Tuning an antibody against a DUF1825 domain-containing protein

A phenylalanine stands out from one helix of the target, a DUF1825 domain-containing protein, in a largely helical site that mixes hydrophobic and polar side chains.

The target sequence is: MSFFQSELVRGDIQEMIELQQFCFRSAMNFVLLNDERKLDYIDKLELLIEKQKLFHFRIKLSEDPEAKSVLESMKQGIVMLGATPDMTIEEMFDELLEKVVVMRQQLEAKG

The starting antibody Fv is: VH: EVQLVESGGGLVQPGGSLRLSCAASGFTFILFFSTWVRQAPGKGLEWVSVIGNGGITDYADSVKGRFTISRHNSKNTLFLQMNSLRAEDTAVYYCARSGLLFGSMVWGQGTTVTVSS VL: DIQMTQSPSSLSASVGDRVTITCRASQSIGFFLNWYQQKPGKAPKLLIFAASIRLTGAPSRFSGSGSGTDFTLTISSLQPEDFATYYCQQALIFPPYTFGQGTKLEIK

Structure prediction before any mutation:
């Protein structure tokens, strides 16, 4: 049984993708959002990053070749996000979460 | 409701230049990759270029050295500078966002580039 | 690079028909395949991801299946709004994500 055939794993994937689609669409309209909806976007972006971080941990522990391929693809992707070659995927997600903290603080300081 | 909106398309002669732009809201770059994907008339979708949050870029071989992707962080605007245009660059150009995992994309409306004598 | 080959390139069908569209990858991509629907003059729209998971709001008549190299999109009973072009996209190797050449579904 492939790691990605698990009902638990597929459920997590579905949640992440739905959340990702929401975040993409909300970000496209962010300027038009009132403060309540801007905070909702930031909350969901934080949740998405946390879910991707947890998912990365699960695939890292898997011995499935497909999970290893996803892990290698993620390593390439985090370089595009600004990671240095010696930065772990977990460290990169932690830096992204720090950026979300700053975004929330900037929005709350305006109010 | 505002979506990704591409602009800057038009008719241009071979060898000419165009600059496409795509406006988007300010927080989209933190987790996402910004991409250009094109579609020639009656043809399929072809990835063109990507830029990540850290500013690192990549290009399809067919456009390397001629196209430059960039962004203006304070205005949340994505650009595609297209130089030395050829007839085969004729296409609708879509601005899109993709995530780190699963490759799913959200697309803009597209802007048409026609390269013709 | 991973090549994605769709078949058929075009297909004519009637409202109410069951339709299948296939997509083949040049090497295994596991379950990392997305299906998009594109109507004339519009951008592609994500329909199915991870081979078989429908995006919320996608009609239940759409289903996806397959893994490895061979994938199918099935529409169980065609509706008038389903006449469009369908694209598969490999989502394993970042970047670039490659697309199939498309399958145009036309009204008979």

All structures and binding changes here are computed predictions, not laboratory observations. Antibody residues are marked heavy or light and numbered sequentially along each chain; unmarked residues belong to the target. Each design is built on, and compared with, the best design so far, and its mutations carry forward only if it improves on it.

Does heavy L100M strengthen the antibody's hold on the target? No, predicted binding gets weaker. In CDR-H3, heavy Leu100 rests against Gly77 and Phe93. The methionine version cannot be placed reliably, so a preference for leucine's compact, branched shape is only an inference.

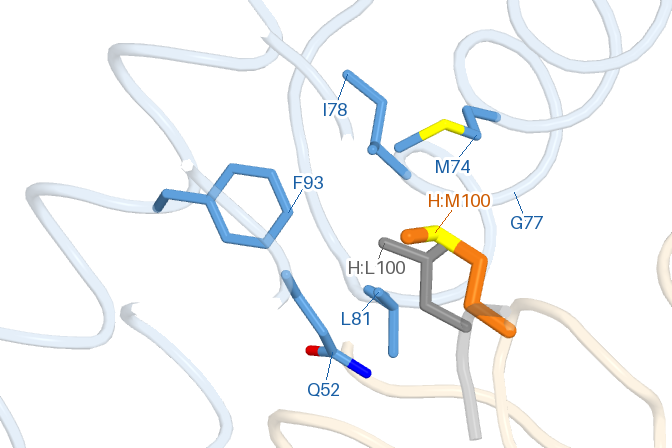
Heavy L100M near Gly77 and Phe93, with the old side chain gray, the new one orange and target residues blue. Here and below, any dashes link polar atoms that lie close in one sampled model; the text counts only contacts that most of the models share.

What happens to binding if heavy S98G and G99P go into CDR-H3? It is predicted to decrease. Both original residues graze Phe24, and heavy Gly99 also brushes Gln20. The mutations may reshape the loop's backbone, but there is no dependable structure to confirm this.

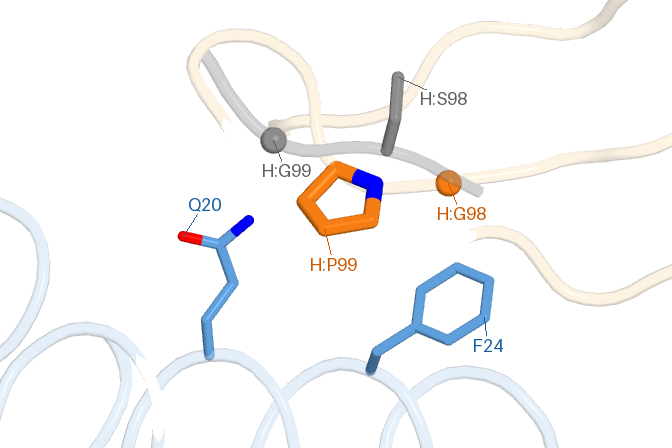
Heavy S98G and G99P beside Gln20 and Phe24.

What do heavy F32Y, light I53Y and light L55Q do to binding? They leave it about unchanged in the prediction. In CDR-L2, light Tyr53 reaches Ile17 as well as Gln14, and light Gln55 replaces packing against Gln21 with a hydrogen bond. In CDR-H1, heavy Tyr32 largely lets go of Phe24, so gains and losses may cancel.

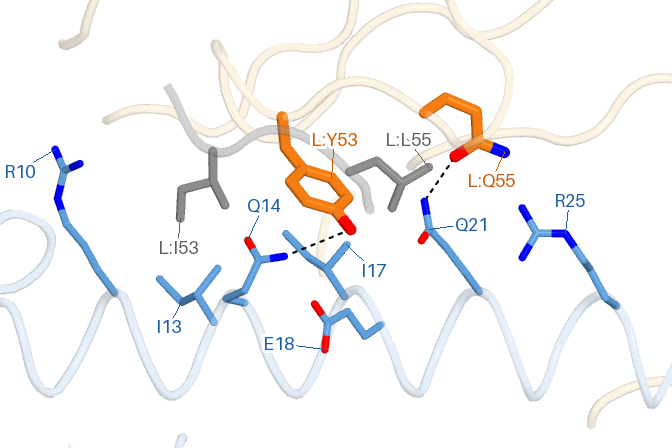
Light I53Y and L55Q with Gln14, Ile17 and Gln21.

Do heavy L31I and I56L tighten the hold? No, modelled binding weakens. Heavy Leu31 in CDR-H1 lies against Leu45 and Ile49, and heavy Ile56 in CDR-H2 against Val79 and Met80. Each mutation only moves a branch point, suggesting that shape matters at one or both positions, though the new placement is uncertain.

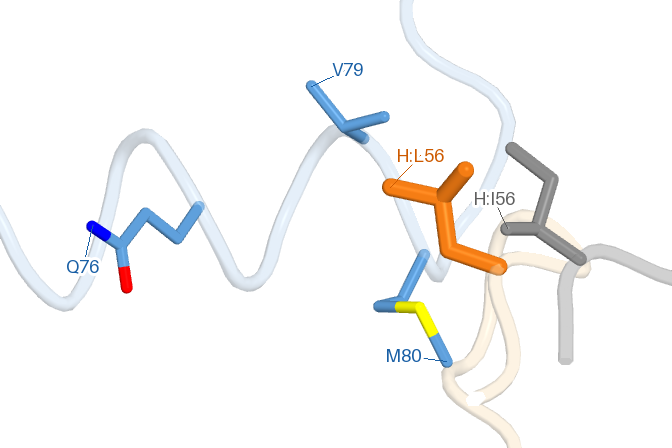
Heavy I56L, overlaid on the earlier pose, near Val79 and Met80.

Suppose light G30V is introduced: what happens to binding? Predicted binding increases, and the mutation is kept. Light Gly30 in CDR-L1 scarcely reaches Glu66, whereas valine settles against both Glu66 and Phe4. Covering this surface apparently outweighs the lost packing between heavy Asn53 and Leu81.

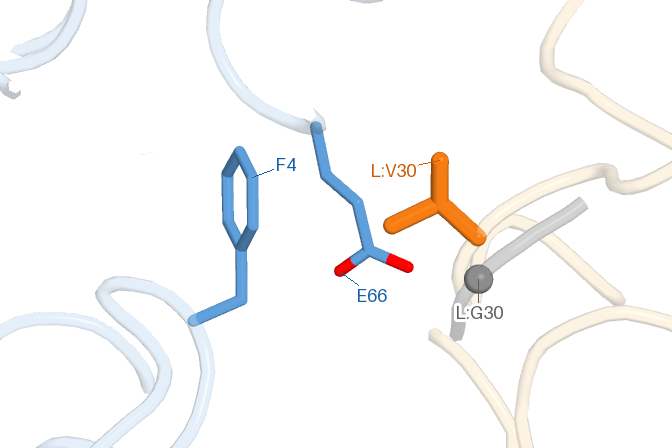
Light G30V beside Phe4 and Glu66.

How do heavy F29Y and light V30F affect binding? Computed binding is about the same, but the antibody sits differently. Heavy residue 29 trades faint contact with Tyr41 and Leu45 for Phe55, while light residue 30 leaves Phe4 and Glu66 for the target's Phe30, Met103 and Gln106. Such a shift says little about either local fit, and light Val30 stays.

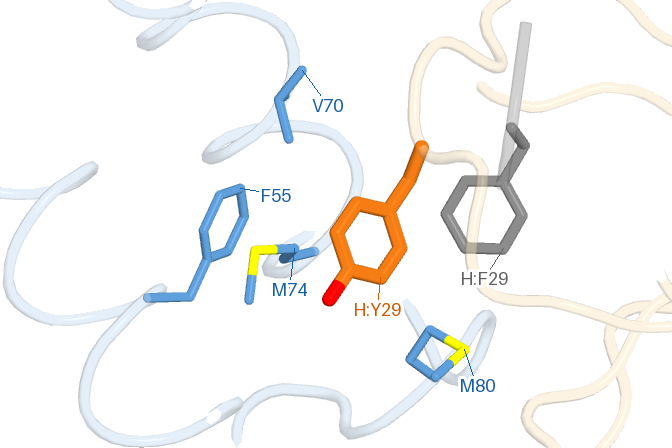
Heavy F29Y near Phe55, with the old antibody overlaid on the new pose.

Do heavy T28N and light L55E strengthen binding? Yes, they are predicted to, and both carry forward. Where heavy Thr28 skims Ala27 and Tyr41, asparagine makes backbone hydrogen bonds with both and leans on the target's Phe30. Light Leu55 only rests against Gln21; glutamate hydrogen-bonds to it and forms a salt bridge with Arg25. That charge pairing plausibly helps, although neither mutation is tested alone.

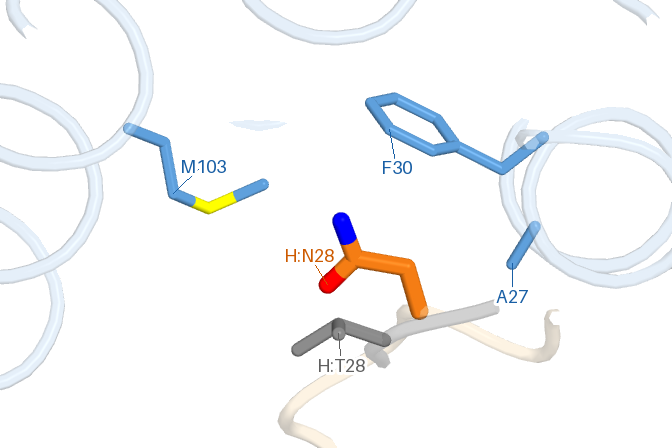
Heavy T28N with the target's Ala27, Phe30 and Met103.

What happens with heavy F27Y and I51L? Predicted binding stays about level. Heavy Phe27 in CDR-H1 contacts Phe24, Ala27 and Met28, but tyrosine merely brushes Ala27. Heavy residue 51 loses its faint touch on Met80. The contacts do not explain why these losses cost so little.

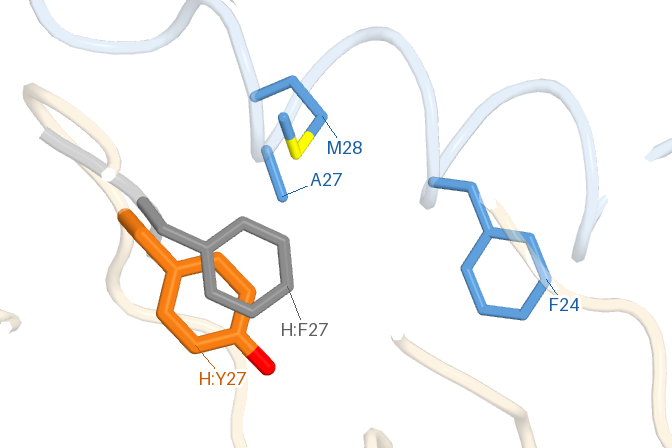
Heavy F27Y near Phe24, Ala27 and Met28.

What do heavy F29L and light F94H do to binding? They impair it in the model. Heavy Phe29 now nestles among Cys23, Phe24, Ala27 and Leu45, while the smaller leucine only grazes Tyr41. In CDR-L3, light residue 94 leaves Met80 for Ser73, Gly77 and a hydrogen bond to Gln76. Lost hydrophobic packing at either position could be responsible.

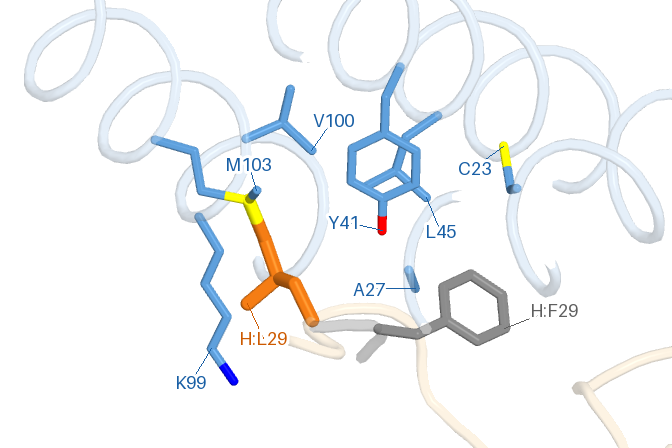
Heavy F29L among Cys23, Ala27, Tyr41 and Leu45.

Do heavy L101Y, heavy F102S and light I53Y improve the hold? Yes, predicted binding strengthens, and all three are kept. Heavy Tyr101 retains Met74 and extends to Phe55, while the backbone hydrogen bond to Gln20 passes from this position to heavy Leu100. Heavy Ser102 gives up Ile13 and Ile17, and light Tyr53 stays on Gln14. Aromatic packing against Phe55 may contribute, but the gain belongs to the set.

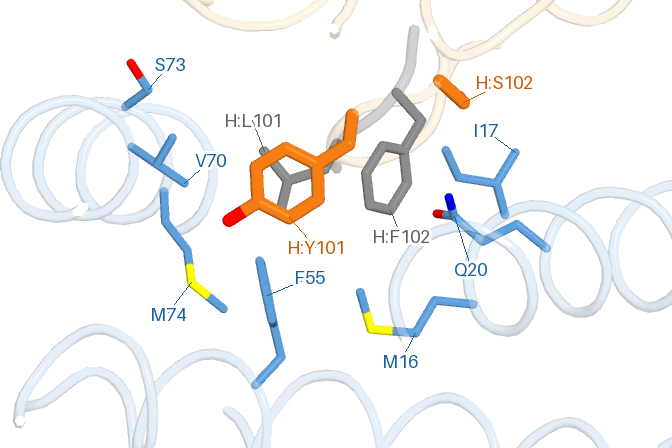
Heavy L101Y and F102S with Ile17, Gln20, Phe55 and Met74.

If heavy I30T, N53G and L100A are introduced, what happens? Predicted binding falls sharply. Heavy Thr30 hydrogen-bonds to Lys99 but loses isoleucine's packing with Leu45 and Leu96. Heavy Gly53 drops the backbone hydrogen bond to Met80, and heavy Ala100 no longer reaches Gly77 or Leu81. Each mutation shrinks a side chain, and they may share the blame.

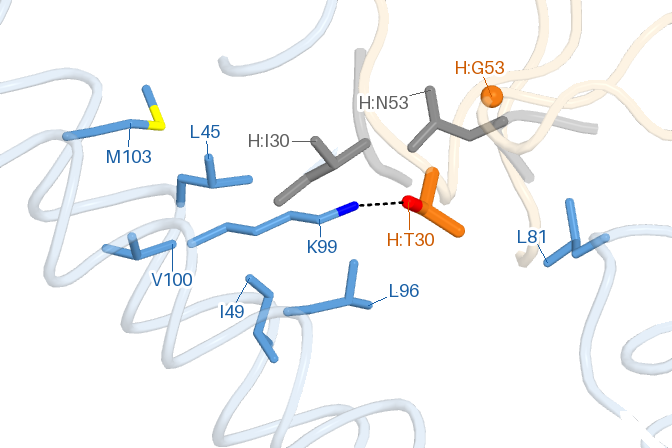
Heavy I30T and N53G near Leu45, Leu81, Leu96 and Lys99.

What do heavy Y101F and light Y53F do to binding? They enhance modelled binding, giving a new best design so far. Each removes a hydroxyl. Heavy Phe101 keeps Phe55 and Met74 and adds Ile17, while light Phe53 remains on Gln14. A plain ring probably suits the hydrophobic surroundings of heavy residue 101, though the two effects are not separated.

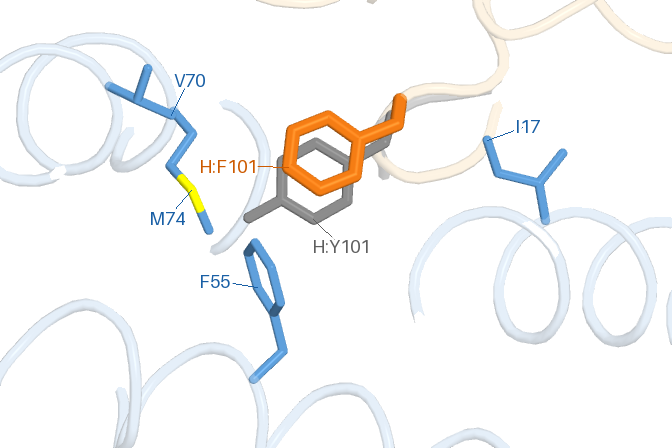
Heavy Y101F among Ile17, Phe55 and Met74.

Do heavy G99P, heavy F101Y and light F53Y strengthen binding? No, it is predicted to be much weaker. Heavy Pro99 presses on Gln20 and Phe24, where glycine makes little contact. Heavy Tyr101 exchanges Ile17 and Phe55 for Gln20 and Gln52, and light Tyr53 keeps Gln14. Hydrogen bonds to the Ala27 and Leu81 backbones vanish, so the rigid proline may be displacing neighbouring loops.

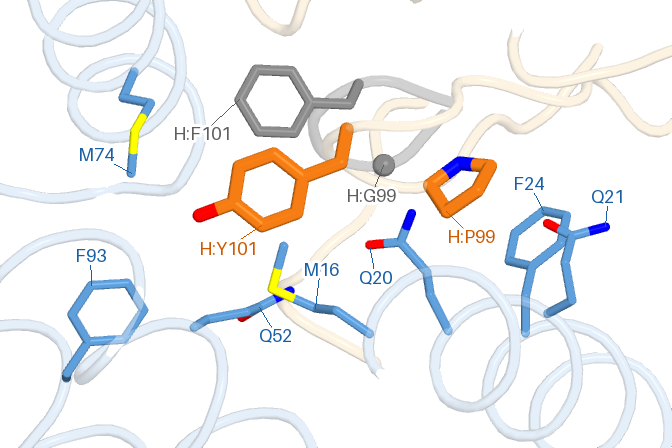
Heavy G99P and F101Y with Gln20, Phe24, Gln52 and Met74.

What happens to binding with light L92F? Computed binding drops steeply. Leucine and phenylalanine both meet Val70 from CDR-L3, yet heavy Leu31 loses Leu45, Leu48 and Ile49. The local contact does not explain the drop; the larger ring may tilt this particular design.

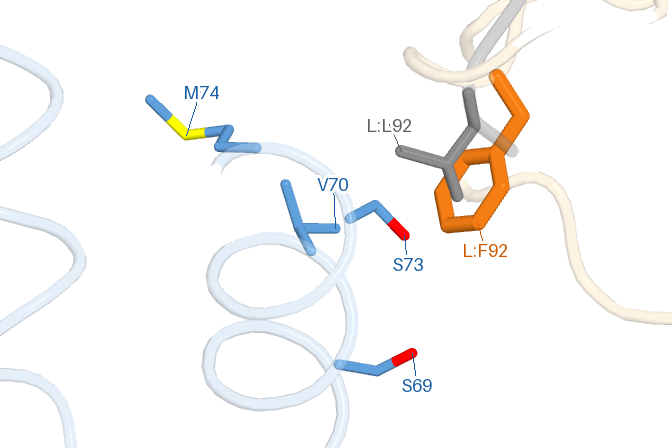
Light L92F beside Val70, Ser73 and Met74.

How does heavy F29Y alone affect binding? The prediction is roughly unchanged, so phenylalanine stays. Heavy Phe29 touches Phe24, Ala27 and Met28, whereas tyrosine finds no lasting partner. These contacts seem dispensable here.

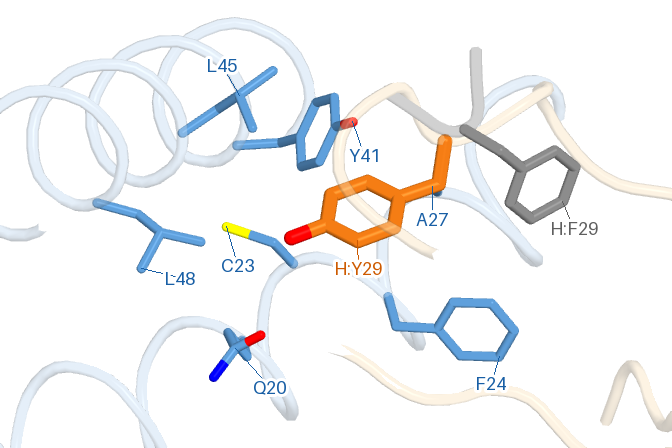
Heavy F29Y near Phe24, Ala27 and Leu45.

Do heavy F101Y and light L92F tighten the hold? No, predicted binding stays roughly where it is. Heavy Tyr101 keeps Phe55 but swaps Ile17 and Met74 for Met16, and light Phe92 stays on Val70. New contacts from light Ile93 to Val70 and light Phe94 to Met74 and Leu81 may offset the penalty light L92F carries alone.

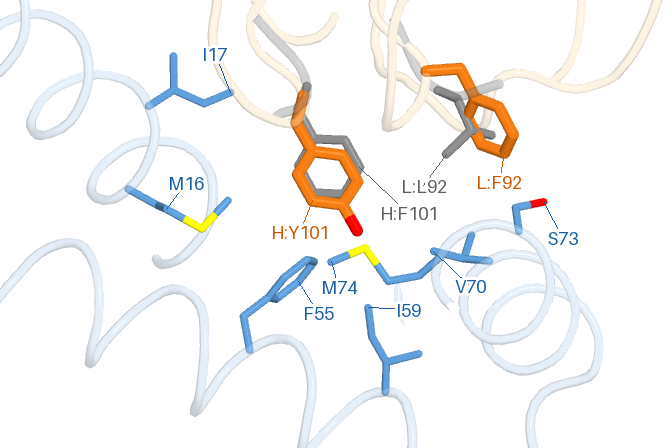
Heavy F101Y and light L92F with Met16, Phe55 and Val70.

Suppose heavy L100E goes in: what happens? Modelled binding decreases greatly. Heavy Leu100 fits against Gly77, Ile78 and Leu81, with its backbone hydrogen-bonded to Gln20. Glutamate exchanges all this for a hydrogen bond to Gln52, probably poor compensation for bringing a charge into a hydrophobic pocket.

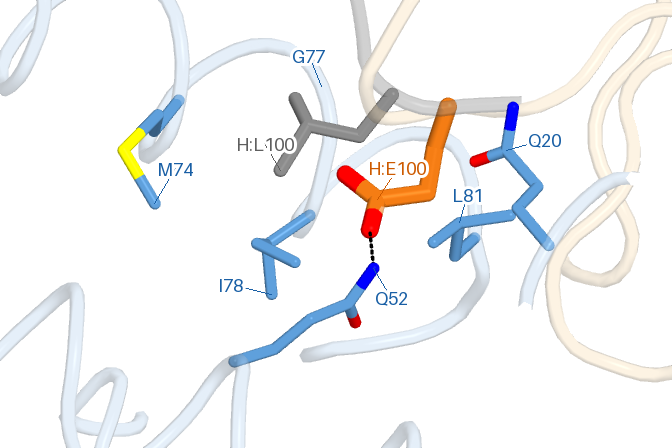
Heavy L100E among Gln52, Gly77, Ile78 and Leu81.

What do heavy G54A, light F53Y and light L92F do to binding? They impair predicted binding. Heavy Ala54 in CDR-H2 firms up a faint contact with Gly82, and the light residues keep Gln14 and Val70, respectively. The cost may lie elsewhere, as light Glu55 loses its hydrogen bond to Gln21 and heavy Phe29 leaves Phe24.

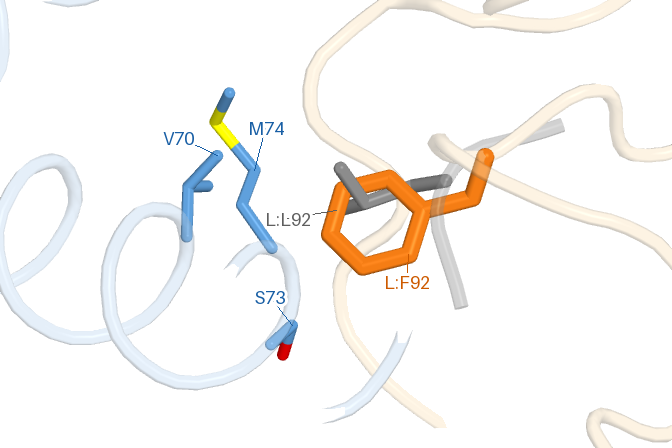
Light L92F near Val70, Ser73 and Met74.

The best design overall carries heavy T28N, L101F and F102S with light G30V, I53F and L55E. It is predicted to bind far better than the start, through a confidently modelled interface.

Its sequence is: VH: EVQLVESGGGLVQPGGSLRLSCAASGFNFILFFSTWVRQAPGKGLEWVSVIGNGGITDYADSVKGRFTISRHNSKNTLFLQMNSLRAEDTAVYYCARSGLFSGSMVWGQGTTVTVSS VL: DIQMTQSPSSLSASVGDRVTITCRASQSIVFFLNWYQQKPGKAPKLLIFAASFRETGAPSRFSGSGSGTDFTLTISSLQPEDFATYYCQQALIFPPYTFGQGTKLEIK

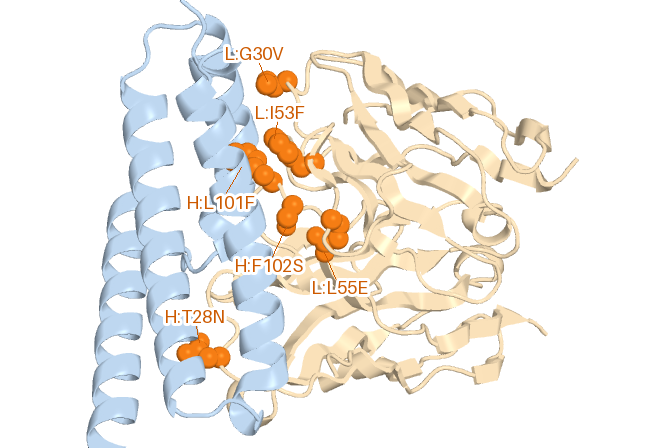
The final complex, with the target pale blue, the antibody pale orange and side chains that differ from the start as orange spheres.

The predictions favor a hydrophobic core with a matched polar edge. In CDR-H3, that means leucine at heavy 100 against Gly77, Ile78 and Leu81, and phenylalanine at heavy 101 against Ile17, Phe55 and Met74; heavy 102 can be small. Around them, branched heavy Ile30 and Leu31 cover the Leu45 patch, CDR-H1 rings cover Phe24, and the backbone of heavy Asn53 pairs with that of Met80. Valine at light 30 reaches Phe4, the only gain traced to a single mutation, and glutamate at light 55 complements Gln21 and Arg25.

The predictions disfavor glutamate or methionine at heavy 100. Alanine there and proline at heavy 99 also look unwise, though both appear only in combinations. Phenylalanine at light 92 is risky, with a cost that depends on the mutations accompanying it.